# Editing a minibinder against a Vibrio histone-like protein

The target is a histone-like DNA-binding protein from Vibrio. Its site is a largely hydrophobic surface of helices and strands, bordered by charged residues, and the starting binder was a 90-residue design with three helices. All structures and effects on binding described here are a prediction model's estimates, and none was measured.

Target: MNKVELIARISSKYDLDEKRVRVLADVIFDEMAKALLDRESIEIPELGDFWIKTRPEKLSENRRGQVITIREKHAVRFKPVIQLRKALNPKSNFIAKR

Starting design: SKEEDEAEDARIMRTIRKGIRVFAFFISVFRAKGEVSDDDKEQLKLYLDSLEYLARRVKNPDLRMNGLIIVIIMYEMAEDAYKELAALNQ

Backbone model:
């Protein structure tokens, strides 16, 4: 999906002004490009903590006794501050209908 | 006061903008490993829901709408990424 198609889809789906969606999408893509170029730590104390959990590569055995390799895996973890954890209400999420 | 509300709105909008970089980090990790688990999706959803909550606290209605649109775009980009990664694993 390219940027033009994304903007058009969001404008239609949410009944939003296309120029406004475009301006804000430009902000998002610009910040994402900056994140790729700047590998330094990002801390947002108002939101909480995030980190990468890594499961190391390991050897394992299947039911037939064959040795298989389970590849290294990475997962991003996010722990919101307690105020956010208390305030979040899955029933009220306006995007859930989409 | 009006000045206090404008300052808080500005702080929230800066937080949302910085939060785009964390979203980019999520997406880059998913793409680097070539797959997205259900747990991965739950973590990103929790993150985007947190940004949505902050956006809804913005008092100026035009700024609030901008914050919500930013979150909407990220939700849609996440769904697109999930579809792309699922297709690669078929």
């Amino acid at each position: 999906m390219n940027k033009v198609e994304l903007i058009a889809r969001i404008s239609s789906k949410y009944d939003l002004d296309e120029k406004r969606v475009r301006v804000l999408a430009d902000v998002i893509f610009d910040e994402m490009a900056k994140a790729l170029l700047d590998r330094e730590s990002i801390e947002i104390p108002e939101l909480g903590d995030f980190w990468i959990k890594t499961r190391p590569e390991k050897l394992s055995e299947n039911r037939r006794g064959q040795v298989i390799t389970i590849r290294e895996k990475h997962a991003v973890r996010f722990k919101p501050v307690i105020q956010l954890r208390k305030a979040l209400n899955p029933k009220s999420n306006f995007i859930a209908k989409r | 006061s009006k000045e206090e509300d404008e300052a808080e709105d500005a702080r929230i909008m800066r937080t949302i903008r910085k939060g785009i970089r964390v979203f980019a980090f999520f997406i880059s990790v998913f793409r680097a490993k070539g797959e997205v688990s259900d747990d991965d999706k739950e973590q990103l959803k929790l993150y985007l829901d947190s940004l949505e909550y902050l956006a809804r606290r913005v008092k100026n209605p035009d700024l609030r709408m901008n914050g919500l649109i930013i979150v909407i775009i990220m939700y849609e980009m996440a769904e697109d990424a999930y579809k792309e990664l699922a297709a690669l694993n078929q």

## Round 1: L46F + Y75H

Binder Leu46, in helix 2, lay against target Phe78 and Pro80, while Tyr75 in helix 3 had no stable contact. Predicted affinity was essentially unchanged, and the starting design was kept. Phe46 also reached target Leu88, to no evident benefit, and His75 stayed out of contact.

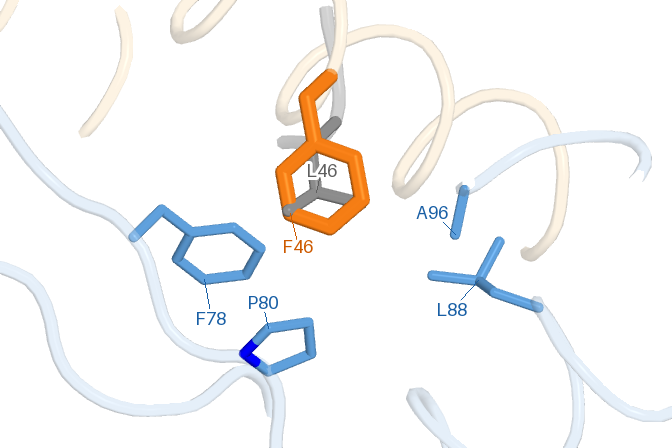
L46F near target Phe78, Pro80 and Leu88, with the old side chain gray, the new one orange and target residues blue. These views use one predicted model apiece and draw its polar contacts as dashes; only those that persist from model to model count as bonds in the text.

## Round 2: Y47H + S50T

In helix 2, binder Tyr47 touched target Leu47 and Phe78, and Ser50 touched Phe78 and Leu84. The variant came out level in the prediction and was set aside. His47 retained only Phe78, while Thr50 met target Leu47, Leu84 and Leu88, so losses and gains may have cancelled.

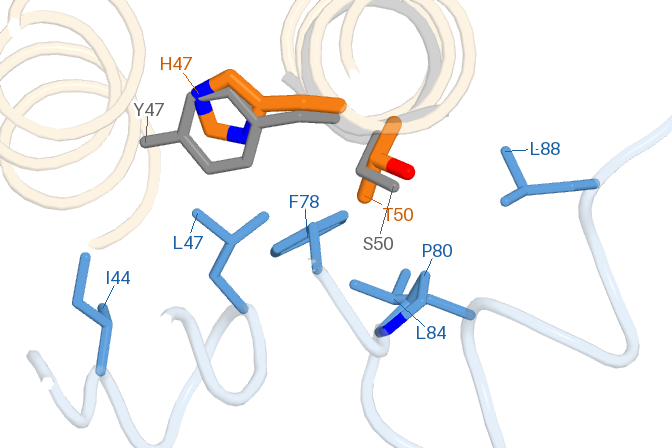
Y47H + S50T with target Leu47, Phe78, Leu84 and Leu88.

## Round 3: V29E + N66D

Binder Val29, in helix 1, rested on target His74 and Val76; Asn66, in helix 3, hydrogen-bonded to Arg20 and touched Leu24. Predicted affinity increased, making this the best design so far. Glu29 lay against target Ile52 and Val76, and Asp66 formed a salt bridge with Arg20. That charge pairing is a plausible reason, though the edits were not separated.

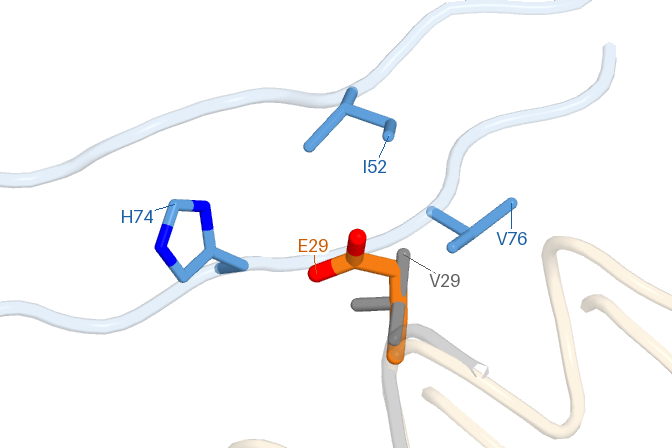
V29E with target Ile52, His74 and Val76.

## Round 4: F26V + S50W + D66Y

Binder Phe26 contacted target Phe50 and Val76, Ser50 contacted Phe78, and Asp66 paired with Arg20. Predicted affinity fell sharply, and the edits were dropped. The model could not place the variant with confidence. A lost aromatic ring, crowding by tryptophan or the missing charge could each have contributed.

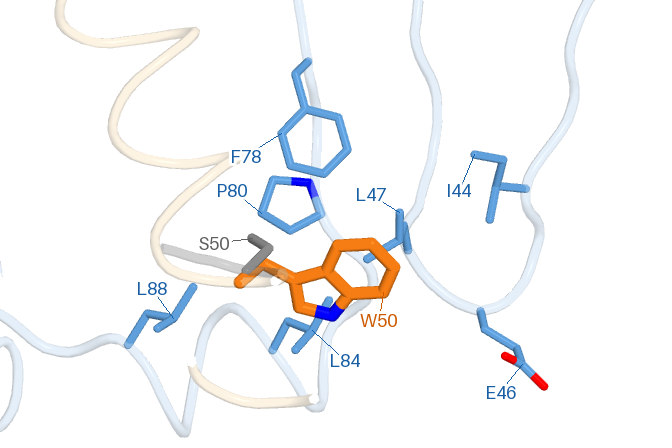
S50W, laid onto the earlier design's pose, with target Leu47, Phe78 and Leu84.

## Round 5: L46N + Y75R

Binder Leu46 sat on target Phe78 and Pro80, and Tyr75 grazed Arg98. The prediction hardly moved, so neither edit was kept. Asn46 only brushed target Leu88, and Arg75 found no steady partner. With round 1, this suggests that neither position contributed much.

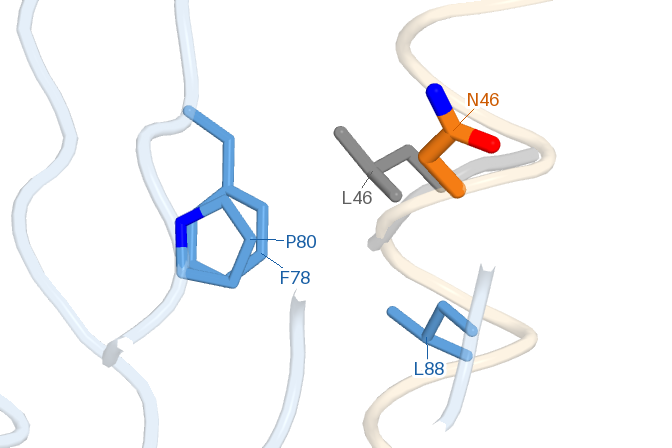
L46N with target Phe78, Pro80 and Leu88.

## Round 6: T15I + Y47L

Binder Thr15, in helix 1, touched target Leu47, and Tyr47 touched both that leucine and Phe78. The variant was predicted to bind about as well and was not adopted. Ile15 added target Glu46, while the binder's new Leu47 held only Phe78, apparently an even trade.

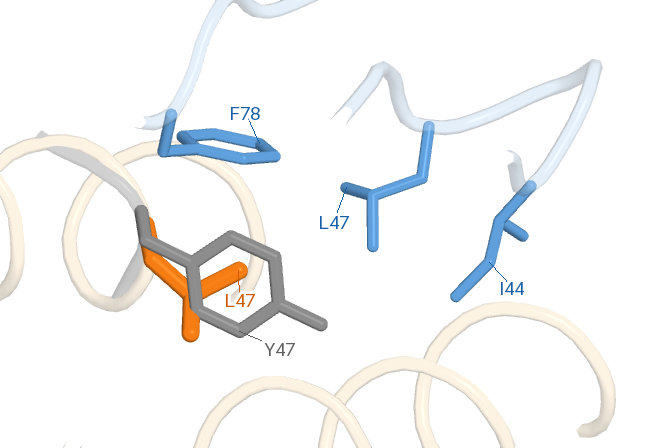
Y47L with target Ile44, Leu47 and Phe78.

## Round 7: E29V + Y47L

Binder Glu29 lay on target Ile52 and Val76, and Tyr47 on target Leu47 and Phe78. This pair came out far behind in the prediction and was discarded. Both replacements kept the same partners, and the small shifts elsewhere do not explain so large a drop.

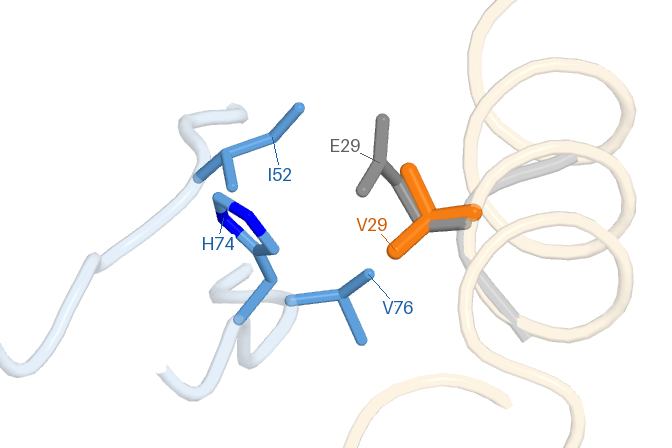
E29V with target Ile52, His74 and Val76.

## Round 8: Y53L + R56S

In helix 2, binder Tyr53 covered target Leu84 and Ala87, while Arg56 had no lasting contact. Predicted affinity held steady, and the best design so far stood. Leu53 kept both partners and added Leu88, and Ser56 remained unengaged. This patch seemed not to require an aromatic ring.

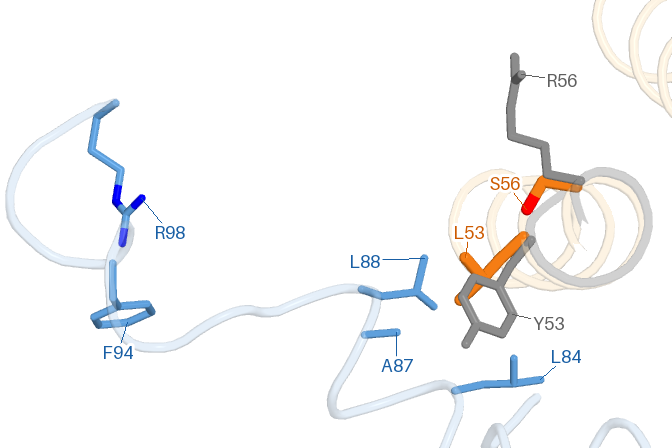
Y53L + R56S with target Leu84, Ala87 and Leu88.

## Round 9: E29V + Y75K

Binder Glu29 touched target Ile52 and Val76, and Tyr75 just reached Arg98. The variant was predicted to bind worse and was dropped. Val29 contacted only Val76, and Lys75 had no stable partner. Position 75 had tolerated other residues, so the return to valine is the likelier cause.

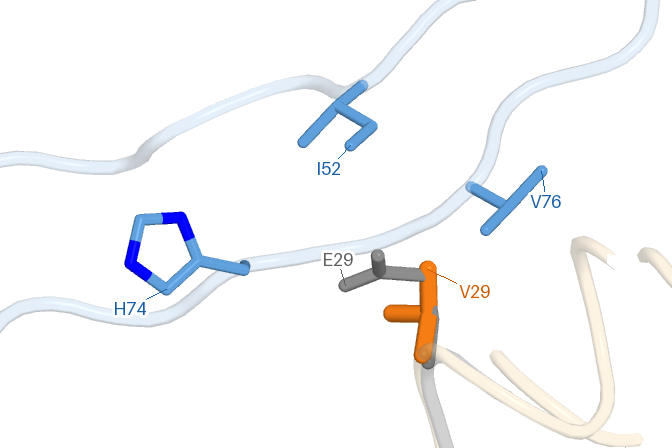
E29V with target Ile52, His74 and Val76.

## Round 10: F25S + E29V + Y47L

Binder Phe25, in helix 1, lay against target Ala35, Ile42 and Phe50. Glu29 touched Ile52 and Val76, and Tyr47 touched target Leu47 and Phe78. Predicted affinity was higher, and all three edits entered the best design so far.

Ser25 kept only target Phe50, and the other two positions kept their partners. Binder Phe26 gained Phe78, and Ser28 gained Leu37. Only F25S distinguished this variant from round 7, so it accounts for the reversal in that background. Removing the ring may have let helix 1 settle better against the target.

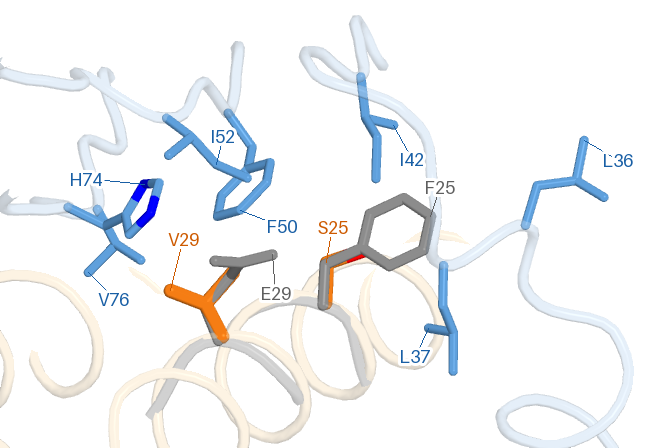
F25S + E29V with target Leu37, Ile42, Phe50, Ile52 and Val76.

## Round 11: K18F + S25A + M65P

Binder Lys18 touched target Ile44, Ser25 touched Phe50, and Met65 touched Arg20. By the model, the variant was much less likely to bind, and it was discarded. Each replacement kept its partner, but binder Arg17 lost its salt bridge to Glu31, and Ser28 left Leu37. Proline may have strained helix 3, though no edit was isolated.

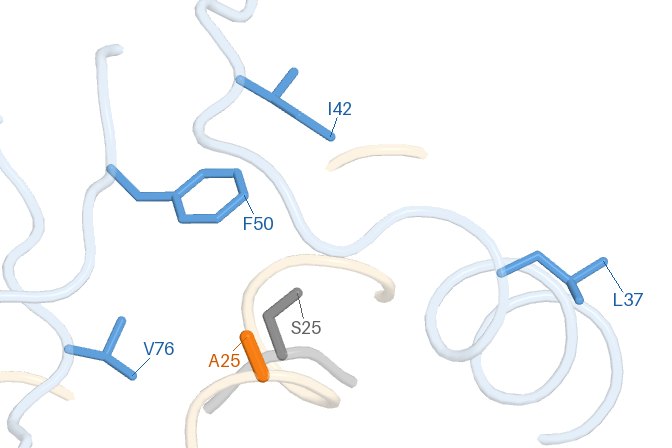
S25A with target Leu37, Ile42 and Phe50.

## Round 12: R17P + K18S + D62K

Binder Arg17 paired with target Glu31, Lys18 touched Ile44, and Asp62 made a backbone hydrogen bond to Arg20. Predicted affinity stayed about the same, and nothing was carried forward. Pro17 still touched Glu31 and Ser18 touched Ile44, while Lys62 had no steady contact. Both lost polar interactions therefore looked dispensable.

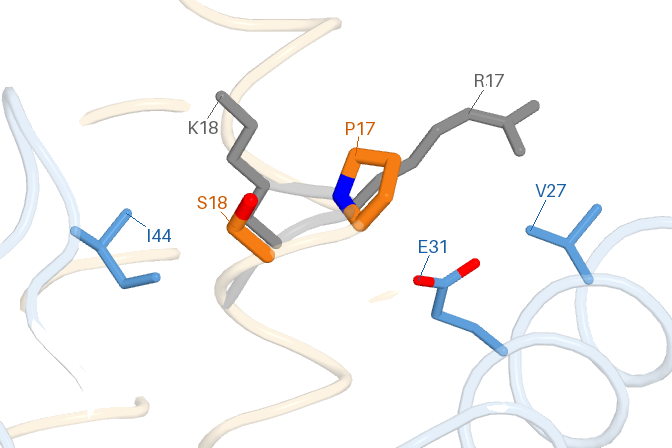
R17P + K18S with target Val27, Glu31 and Ile44.

## Round 13: K18I + V29A + D49L

Binder Lys18 met target Ile44, Val29 met Ile52 and Val76, and Asp49 in helix 2 met Leu88. A large decrease in predicted affinity ruled the variant out. Ile18 kept Ile44, Leu49 moved to Asn93, and Ala29 scarcely reached Val76. Binder Val22 also left Ile42 and Ile44, so looser packing against the target's strands may have been responsible.

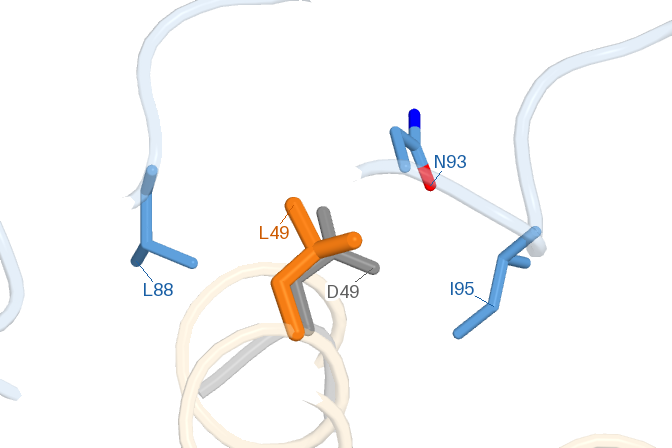
D49L with target Leu88, Asn93 and Ile95.

## Round 14: S25K + D80V

Binder Ser25 touched target Phe50, while Asp80 in helix 3 touched Met1 and paired with Arg9. Predicted affinity was lower, and the edits were not kept. Lys25 added Ile42, but Val80 lost the salt bridge, and binder Arg17 and Arg21 came close to target Lys34. Poorer charge matching or renewed bulk at position 25 could explain the decline.

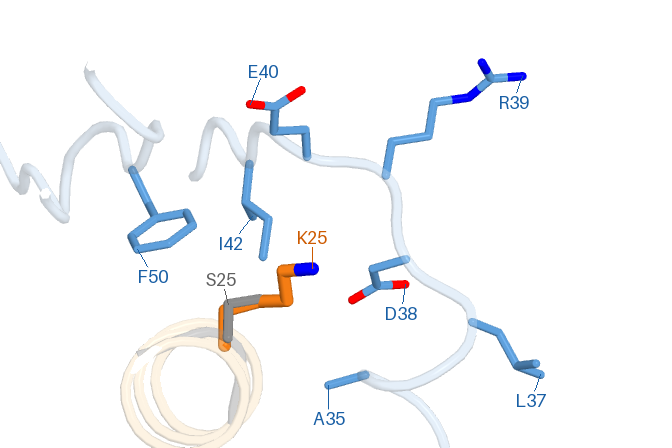
S25K with target Leu37, Ile42 and Phe50.

## Round 15: A24M + F26L + Y53I

Binder Ala24 faced target Met32; Phe26 spanned Phe50, Val76 and Phe78; and Tyr53 covered Leu84 and Ala87. The variant was predicted to bind far worse and was dropped. Met24 kept Met32, though binder Phe23 lost it. Leu26 no longer reached Phe78, and Ile53 added Leu88. Since position 53 had accepted leucine, crowding at 24 or the missing ring at 26 seems more likely to blame.

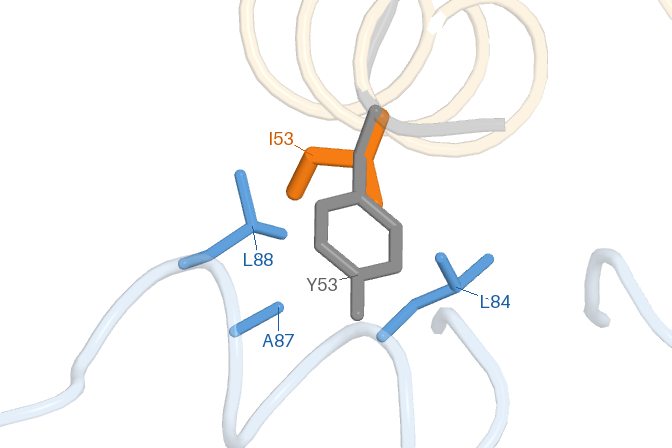
Y53I with target Leu84, Ala87 and Leu88.

## Round 16: K18I + A24W + E76D

Binder Lys18 touched target Ile44, and Ala24 touched Met32. Glu76, in helix 3, formed salt bridges with Arg9 and Lys13, hydrogen-bonded to Tyr14 and lay against Ile10. Predicted affinity decreased steeply, and the variant was discarded.

Ile18 kept its partner. Trp24 spread over target Ile28, Phe29, Glu31 and Met32, while binder Phe23 again lost Met32. The shorter Asp76 kept Arg9 but missed Lys13 and Tyr14. Crowding and lost reach are both plausible causes.

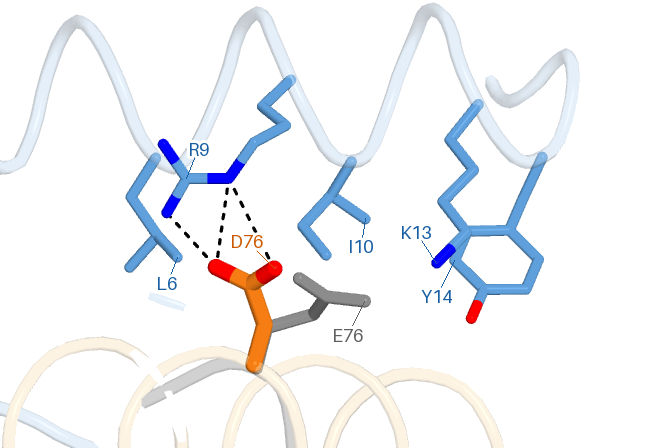
E76D with target Arg9, Ile10, Lys13 and Tyr14.

## Round 17: R11Y + I20N + M74W

Binder Arg11 touched target Glu46, Ile20 touched Ile28 and Glu31, and Met74 touched Ile28. The prediction showed no real difference, so the edits were left out. Tyr11 and Trp74 kept their partners, and Asn20 hydrogen-bonded to the backbone of Ile28, perhaps offsetting its weaker hydrophobic packing.

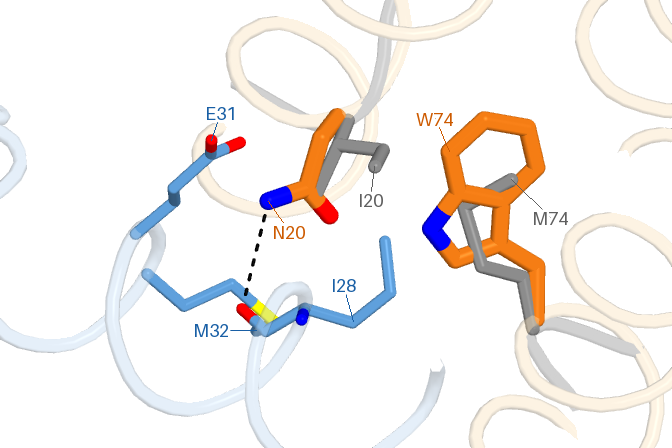
I20N + M74W with target Ile28, Glu31 and Met32.

## Round 18: F30H + E76L

Binder Phe30, in helix 1, rested on target Val76, and the binder's Glu76 linked Arg9, Lys13 and Tyr14. The variant came out far behind in the prediction and was dropped. His30 had no stable contact, and Leu76 touched only Ile10. As in round 16, losing the glutamate's polar network probably hurt, although F30H may share the blame.

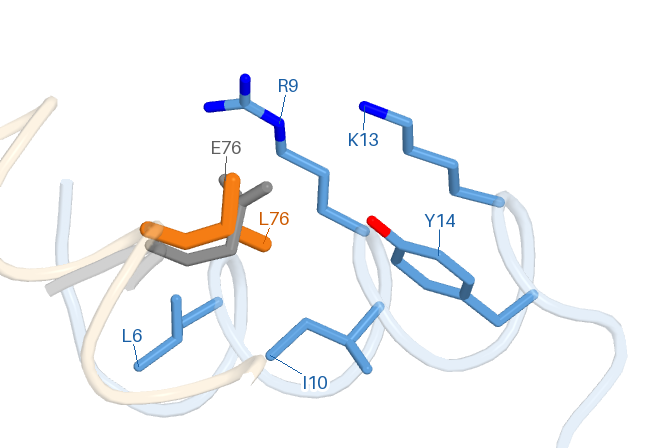
E76L with target Arg9, Ile10, Lys13 and Tyr14.

## What the predictions favor

The best design overall came from round 10. It carried F25S, Y47L and N66D, with position 29 back at valine. Its modelled interface was confident, and its predicted affinity was far higher than that of the start.

Final design: SKEEDEAEDARIMRTIRKGIRVFASFISVFRAKGEVSDDDKEQLKLLLDSLEYLARRVKNPDLRMDGLIIVIIMYEMAEDAYKELAALNQ

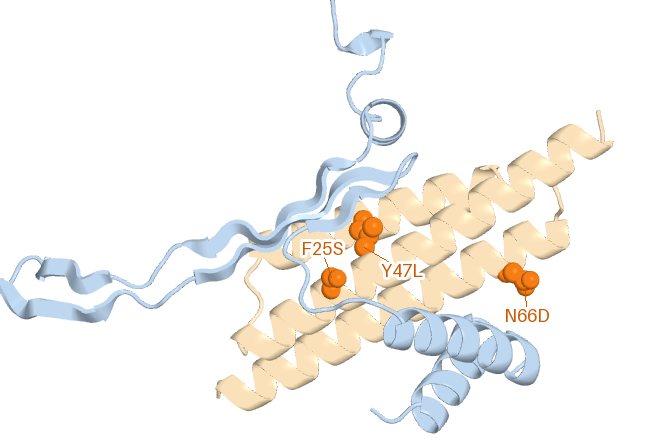
The final complex, with the target pale blue, the binder pale orange and side chains that differ from the start as orange spheres.

The predictions favor hydrophobic packing bordered by well-placed acids. Binder Phe26, Val29 and Phe30 covered the target's strands around Phe50, Ile52, Val76 and Phe78. Ile69, Ile70, Ile73 and Met77, never edited, covered its helices around Leu24 and Ile28. At the border, the model favored Asp66 facing target Arg20, Asp80 facing Arg9, and a glutamate at binder position 76, long enough to reach Arg9, Lys13 and Tyr14.

Small residues were favored at binder positions 24 and 25, specifically alanine and serine. Positions 46 and 75 tolerated varied chemistry, and extra contacts alone did not raise predicted affinity. The changes to avoid appear to be bulk at 24, a smaller residue at 26, alanine at 29, proline at 65 and loss of those acids. Each was tried only alongside other edits, so these warnings remain inferences.